Engineer: The target is an adhesin from Bacillota, and its site combines several strands with nearby loops and a helical stretch. The binder is a nanobody.

The target sequence is MKITNEAKPQIEQVLNDKNAQGLMMEVHESCCGKSPVFALVVFDENDNPELVNGIKVLIPEQYRDLAEKITIDLIDGELFVTGVEEHECCGHHDHDEGHCCHHNE

The starting nanobody is EVQLVESGGGLVQPGGSLRLSCAASGRVSFIPAMAWYRQAPGKGRELVAGITDDGRTEYADSVKGRFTISRDNAKNTLYLQMNSLRPEDTAVYYCAANPYFLLRPNFRNEDDFQYWGQGTLVTVSS

The predicted pose of the binder on its target:
């Protein structure tokens, strides 16, 4: 997992504003695939977060393979997770009105 | 992880009022979005109201003007003030939370909420 130099100060600001110590990674599953998500947390004494570009991040071992592929980046002033493969769950046409899955088709 | 515990349900006559509470606890220091859902017997779960940490709200059409969602960020507590209660409001009411700051949940999509309470029963009957 990587955090770009551009993303770092914005993540630090959010952590400070919300009185959090770092990030905890989880995975949100949908019909379109697995999406990494991050919560702002205060760690307890049994947590073993790792440093990613100076940011404490707790990565559960079950998510290690996905975590190694992703980057948190700042793009046009907003934080994004990049490096996640998108799966074609609802088709491959960009103009298909955003439907994730087609039950009847 | 987030743990959610609802309270304040009970039996009330039509036209009455109840106030639901949901206490959030766990290691997550900040919860960007919370919601109340309800499930009547034999029916699917539906949105009642949602609220963000900065106070933006959304209501189901069936409860607009009667129900008010609010939260106390210092206590990590979500509230639902229910006025002018009707028999069709009878349901189990659930607290839901999305603790992820890089997501923008759709309040009407229950799959956007990862954490749920056990529910509190509200019965509106004469």
């Amino acid at each position: 997992m990587k955090i770009t130099n551009e993303a770092k100060p914005q993540i630090e600001q959010v952590l400070n504003d919300k009185n959090a110590q770092g990030l905890m990674m989880e995975v949100h599953e949908s019909c379109c695939g697995k999406s990494p998500v991050f919560a702002l947390v205060v760690f307890d004494e049994n947590d073993n977060p790792e440093l990613v570009n100076g940011i404490k991040v707790l990565i559960p071992e079950q998510y290690r393979d996905l975590a190694e592929k992703i980057t948190i980046d700042l793009i046009d002033g907003e934080l994004f997770v990049t490096g996640v493969e998108e799966h074609e769950c609802c088709g491959h046409h960009d103009h298909d009105e955003g439907h994730c899955c087609h039950h009847n088709e | 992880e987030v743990q959610l515990v609802e309270s304040g349900g009970g039996l009330v006559q039509p036209g009455g009022s109840l106030r639901l509470s949901c206490a959030a606890s766990g290691r997550v220091s900040f919860i960007p979005a919370m919601a109340w859902y309800r499930q009547a017997p034999g029916k699917g779960r539906e949105l009642v109201a949602g609220i963000t940490d900065d106070g933006r709200t959304e209501y189901a059409d069936s409860v607009k003007g009667r129900f008010t969602i609010s939260r106390d960020n210092a206590k990590n507590t979500l509230y639902l003030q229910m006025n002018s209660l009707r028999p069709e409001d009878t349901a189990v009411y659930y607290c839901a939370a999305n603790p992820y700051f890089l997501l923008r949940p759709n309040f009407r999509n229950e799959d956007d909420f990862q954490y749920w309470g056990q529910g509190t029963l509200v019965t509106v009957s004469s």

How do they meet?

Analyst: With each chain numbered sequentially, not by an antibody scheme, the binder's CDR1 makes backbone hydrogen bonds to target Leu40 and Val42. CDR3 makes another to target Phe38, covers neighbouring hydrophobic residues and reaches the polar Glu26 and His28. In CDR2, Asp53 forms a salt bridge with target Lys18. All structures and binding outcomes here are computed, with no measurements behind them. Each variant is compared with the parent, the best design so far.

Engineer: What does Y100W do in CDR3?

Analyst: Predicted affinity is about the same, so the parent stays. Binder Tyr100 hydrogen-bonds to target Glu26 and lies against Glu26, Val37 and Ala39. Tryptophan loses the bond but keeps the packing and adds target Phe38, while binder Asp111 gains a backbone hydrogen bond to target His28. These changes may offset one another.

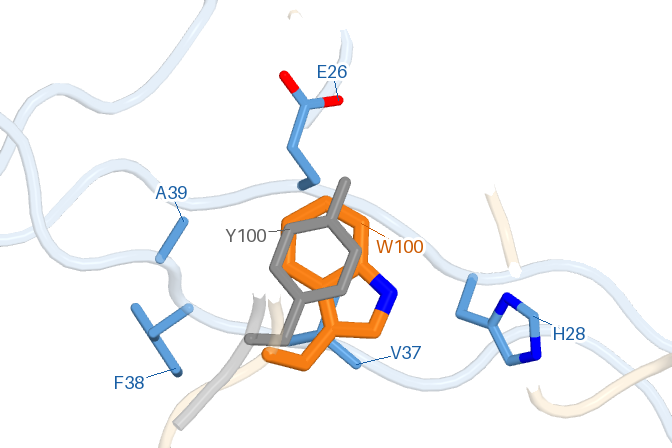
Y100W, with the old side chain gray, the new one orange, and target Glu26, His28, Val37, Phe38 and Ala39 blue. Dashes in these pictures mark polar contacts in a single prediction; the text follows the consensus of the predictions, so the two can differ.

Engineer: And D111S with Q114D, in the same loop?

Analyst: The pair leaves predicted affinity level and is not kept. Binder position 111 only grazes target His28 with either side chain. At 114, aspartate preserves glutamine's hydrogen bond to that histidine but loses the packing, which seems to matter little.

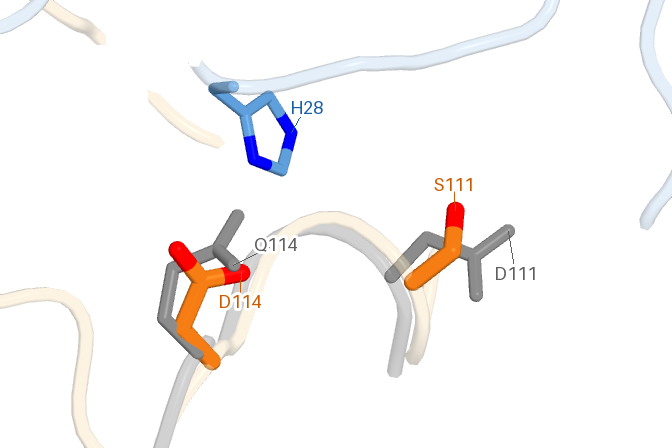
Q114D and D111S beside target His28.

Engineer: What about S29V in CDR1?

Analyst: Predicted affinity rises, and this variant becomes the parent. Valine gives up serine's side-chain hydrogen bond to the backbone of target Leu40, but retains the bond between the two backbones. It also nestles against target Ala20, Leu40 and Val42. Covering that nonpolar patch probably repays the loss of the hydroxyl.

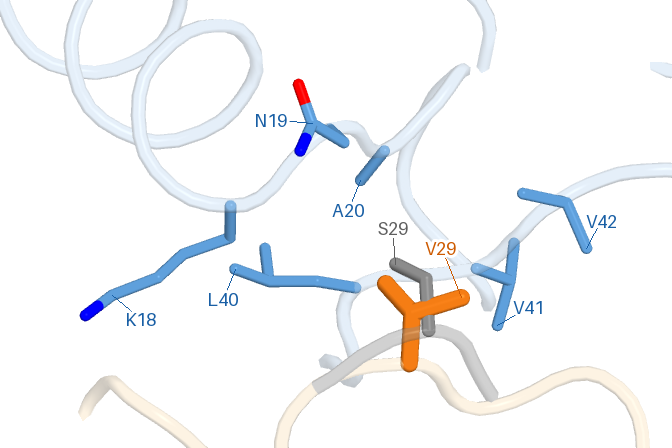
S29V with target Ala20, Leu40, Val41 and Val42.

Engineer: How does R27G fare, also in CDR1?

Analyst: It lowers predicted affinity and is dropped. Binder Arg27 rests on target Met24 and Val41, makes a backbone hydrogen bond with Val42 and forms a salt bridge with Asp47. The glycine variant cannot be placed reliably, so its contacts are uncertain. Lost packing and a floppier loop are plausible causes.

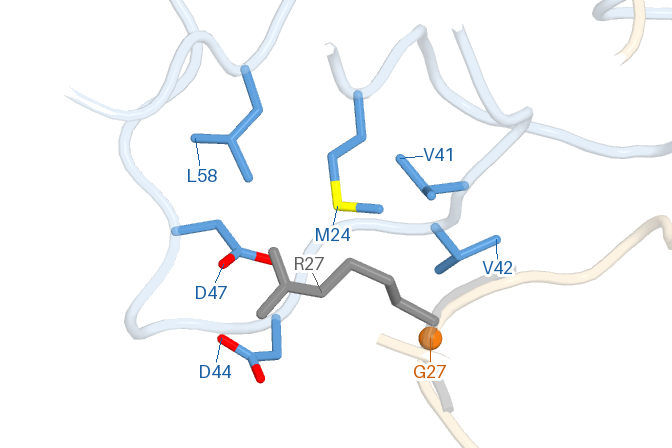
R27G with target Met24, Val41, Val42, Asp44 and Asp47.

Engineer: What happens with D111G?

Analyst: There is no real change in predicted affinity, and Asp111 stays. In this parent it makes a backbone hydrogen bond to target His28. Glycine does too, suggesting that the acidic side chain is dispensable.

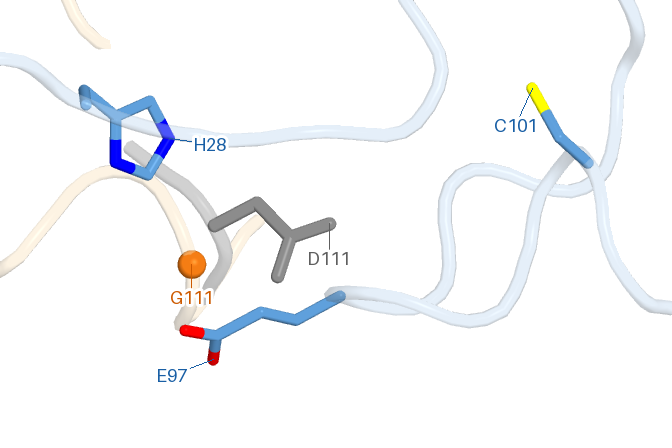
D111G with target His28, Glu97 and Cys101.

Engineer: And L102M in CDR3?

Analyst: This raises predicted affinity, so it joins S29V in the parent. Leucine packs against target Leu79, whereas methionine reaches both Leu79 and Phe38. The neighbouring binder Phe101 also gains contact with target Leu79. A longer, unbranched side chain seems to fit this hydrophobic surface more closely.

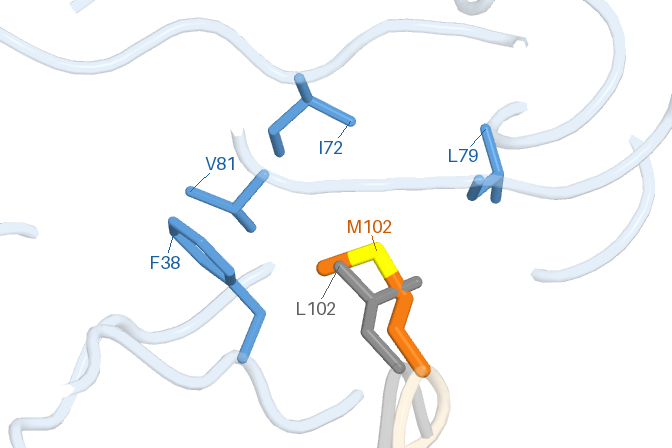
L102M among target Phe38, Ile72, Leu79 and Val81.

Engineer: What does Q114S do?

Analyst: Predicted affinity holds steady, and the parent is unchanged. Binder Gln114 hydrogen-bonds to target His28, which the shorter serine hardly reaches. That bond apparently adds little, perhaps because water can satisfy the same groups.

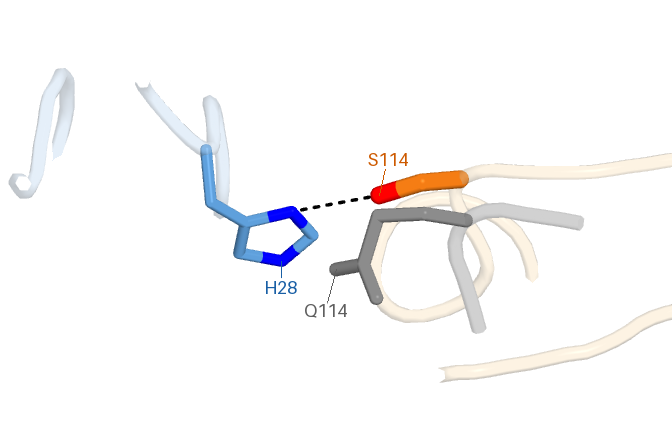
Q114S beside target His28.

Engineer: How about Y100F?

Analyst: The variant roughly matches the parent in predicted affinity and is not adopted. Removing the hydroxyl removes the hydrogen bond to target Glu26, while the ring still covers Glu26, Val37, Phe38 and Ala39. As with tryptophan, the bond looks optional.

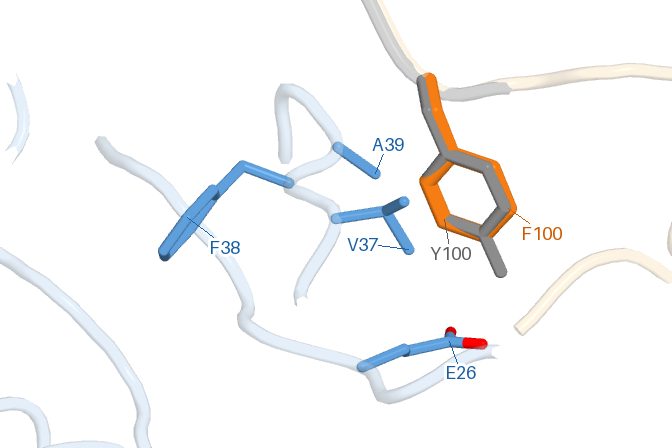
Y100F with target Glu26, Val37, Phe38 and Ala39.

Engineer: And Y100L?

Analyst: Predicted affinity falls, so tyrosine stays. Leucine keeps the contact with target Val37 but loses those with Glu26, Phe38 and Ala39. Since phenylalanine manages without the hydrogen bond, the reduced packing is the likelier cost in this parent's loop.

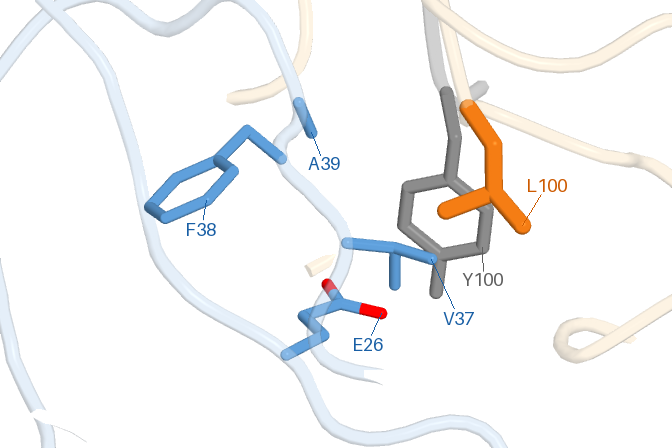
Y100L with target Glu26, Val37, Phe38 and Ala39.

Engineer: What of Y100M together with Y115I, both in CDR3?

Analyst: Together they lower predicted affinity, and neither is kept. Methionine, like leucine, packs only against target Val37. Binder Ile115 lacks tyrosine's hydrogen bond to target Glu26 and merely brushes His28. Binder Asp111 and Gln114 also lose their bonds to that histidine. The cost cannot be assigned to either mutation alone.

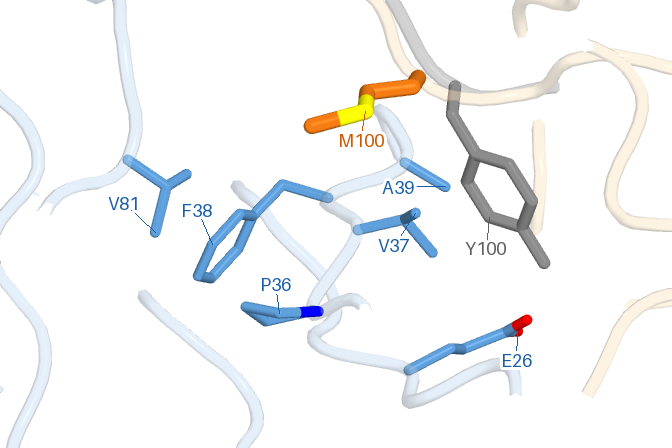
Y100M with target Glu26, Pro36, Val37, Phe38 and Ala39.

Engineer: How does P99M with F101I fare in that loop?

Analyst: Predicted affinity falls, and the parent stands. Binder Phe101 spans target Val14, Leu23, Phe38, Leu40 and Leu79. Isoleucine retains the backbone bond to target Phe38 but packs only against Leu40. Binder position 99 makes scant contact either way, and Tyr100 loses its bond to target Glu26. A short, branched residue at 101 may fit poorly, though replacing the proline could also contribute.

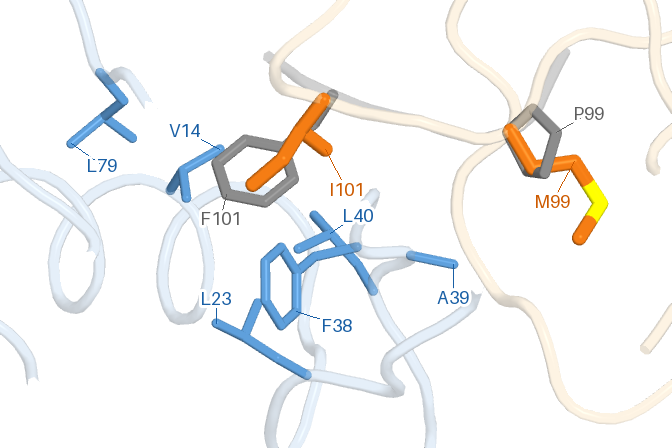
F101I and P99M with target Val14, Leu23, Phe38, Ala39, Leu40 and Leu79.

Engineer: And P99I by itself?

Analyst: It makes little difference to predicted affinity and is not carried forward. Proline skims target Phe38, Ala39 and Leu40, whereas isoleucine sits against Ala39. However, binder Val28 loses its own contact with that alanine, and binder Asp111 and Gln114 lose their bonds to target His28. The gain and losses may cancel.

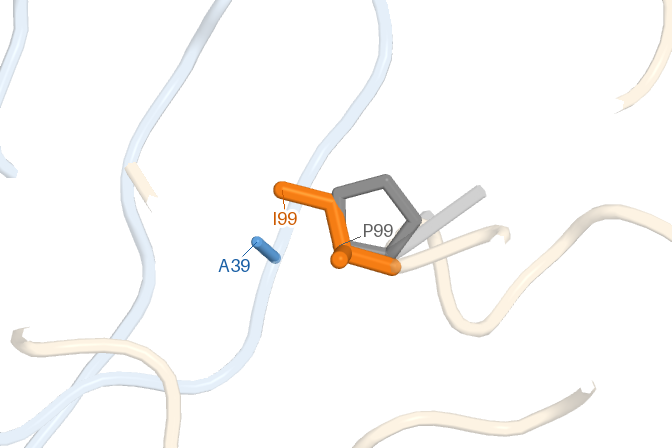
P99I beside target Ala39.

Engineer: What about V28M in CDR1 with F101M in CDR3?

Analyst: Predicted affinity is essentially unmoved, so the parent remains. Binder position 28 touches target Ala39 either way. Binder Met101 keeps the backbone bond and the packing against target Phe38 and Leu40, but loses Val14, Leu23 and Leu79. Binder Arg27 and Val29 also shed packing. The contacts do not explain why these losses are tolerated.

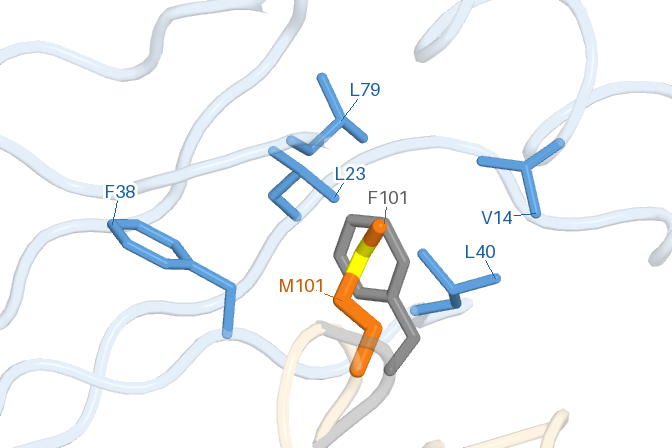
F101M among target Val14, Leu23, Phe38, Leu40 and Leu79.

Engineer: What does R27M do?

Analyst: It leaves predicted affinity about where it is, and arginine stays. Methionine forfeits the salt bridges to target Asp44 and Asp47. It keeps the backbone bond to target Val42 and the packing against Met24 and Val41, and adds Phe43 and Leu58. Extra nonpolar contact seems able to stand in for charge.

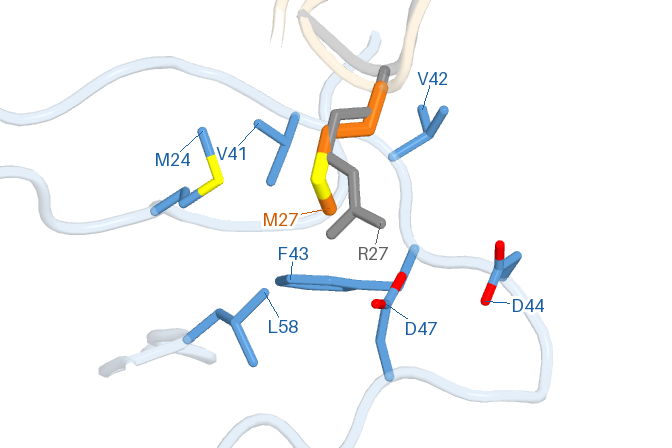
R27M with target Met24, Val41, Phe43, Asp44, Asp47 and Leu58.

Engineer: And P99V combined with Y100N?

Analyst: Predicted affinity rises sharply, and both mutations enter the parent. Binder Val99 presses against target Ala39, which proline only grazes. Binder Asn100 keeps just target Val37, losing tyrosine's other packing and its bond to Glu26. Further along, binder Gln114 gains packing against target Val37 but loses its bond to His28, binder Tyr115 settles against target Glu26, and binder Leu103 leaves target Val37.

Those contacts do not account for so large a gain. Replacing the rigid proline along with its bulky neighbour may let the loop seat differently, but neither mutation appears alone, so the credit belongs to the pair.

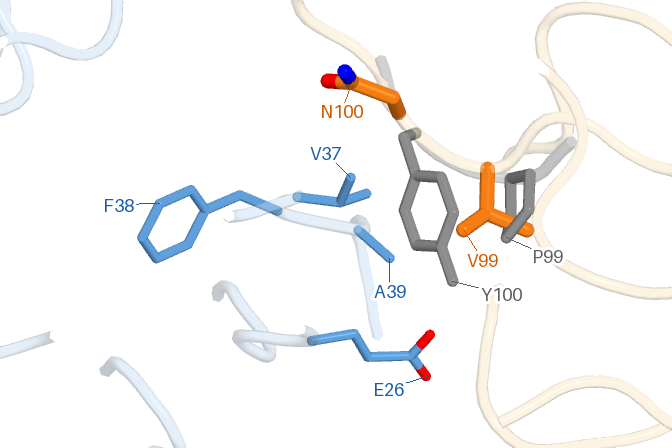
Y100N and P99V with target Glu26, Val37, Phe38 and Ala39.

Engineer: How does V28I fare?

Analyst: No clear shift in predicted affinity follows, and valine stays. Isoleucine extends the contact from target Ala39 to Met24 and Val41. Binder Arg27 already covers those two, which may be why the addition brings so little.

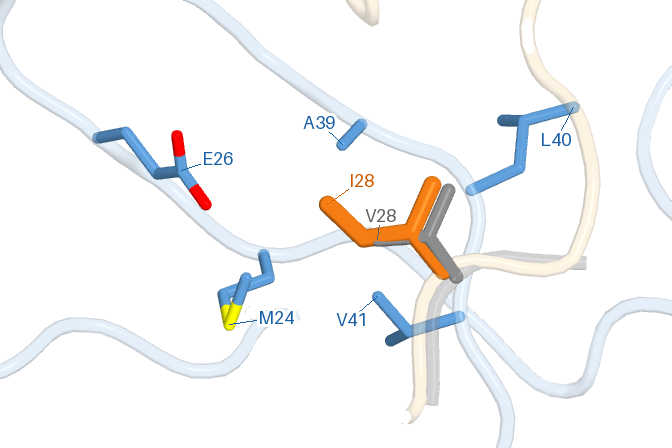
V28I with target Met24, Ala39 and Val41.

Engineer: And R27M on this parent?

Analyst: Predicted affinity is again level, so the mutation is not kept. Methionine trades the salt bridges with target Asp44 and Asp47 for packing against Phe43 and Leu58, preserving the other contacts. The exchange looks even in both backgrounds.

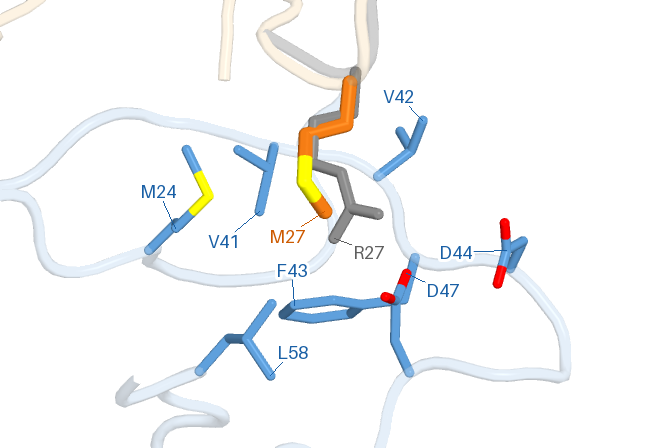
R27M with target Met24, Val41, Phe43, Asp44, Asp47 and Leu58.

Engineer: Which design comes out best overall?

Analyst: The one carrying S29V, P99V, Y100N and L102M. Its predicted affinity is far above the starting design's, and its interface is modelled with confidence.

Its sequence is EVQLVESGGGLVQPGGSLRLSCAASGRVVFIPAMAWYRQAPGKGRELVAGITDDGRTEYADSVKGRFTISRDNAKNTLYLQMNSLRPEDTAVYYCAANVNFMLRPNFRNEDDFQYWGQGTLVTVSS

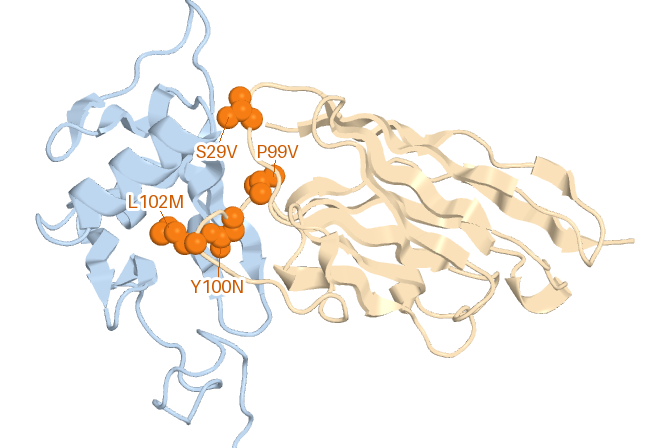
The whole final complex, with the target pale blue, the binder pale orange and the side chains that differ from the start as orange spheres.

Engineer: So what does this target want from a binder?

Analyst: The predictions favor backbone pairing with target Phe38, Leu40 and Val42, surrounded by hydrophobic packing. In the binder's CDR1, that means a long side chain at 27, either arginine or methionine, and a small nonpolar one such as valine at 29. Binder Phe30 lies against target Lys18 and Leu40, though no variant probes it.

In CDR3, they favor phenylalanine at 101, with methionine tolerated alongside V28M, and a flexible methionine at 102, which in the best design reaches target Phe38, Ile72, Leu79 and Val81. Binder positions 99 and 100 are best chosen together: aromatic residues do better than leucine beside Pro99, yet Val99 with Asn100 is the most favored combination. The binder's side chains at 111 and 114 appear forgiving.

The predictions argue against glycine at 27, leucine at 100 beside Pro99, and the pairs Y100M with Y115I and P99M with F101I.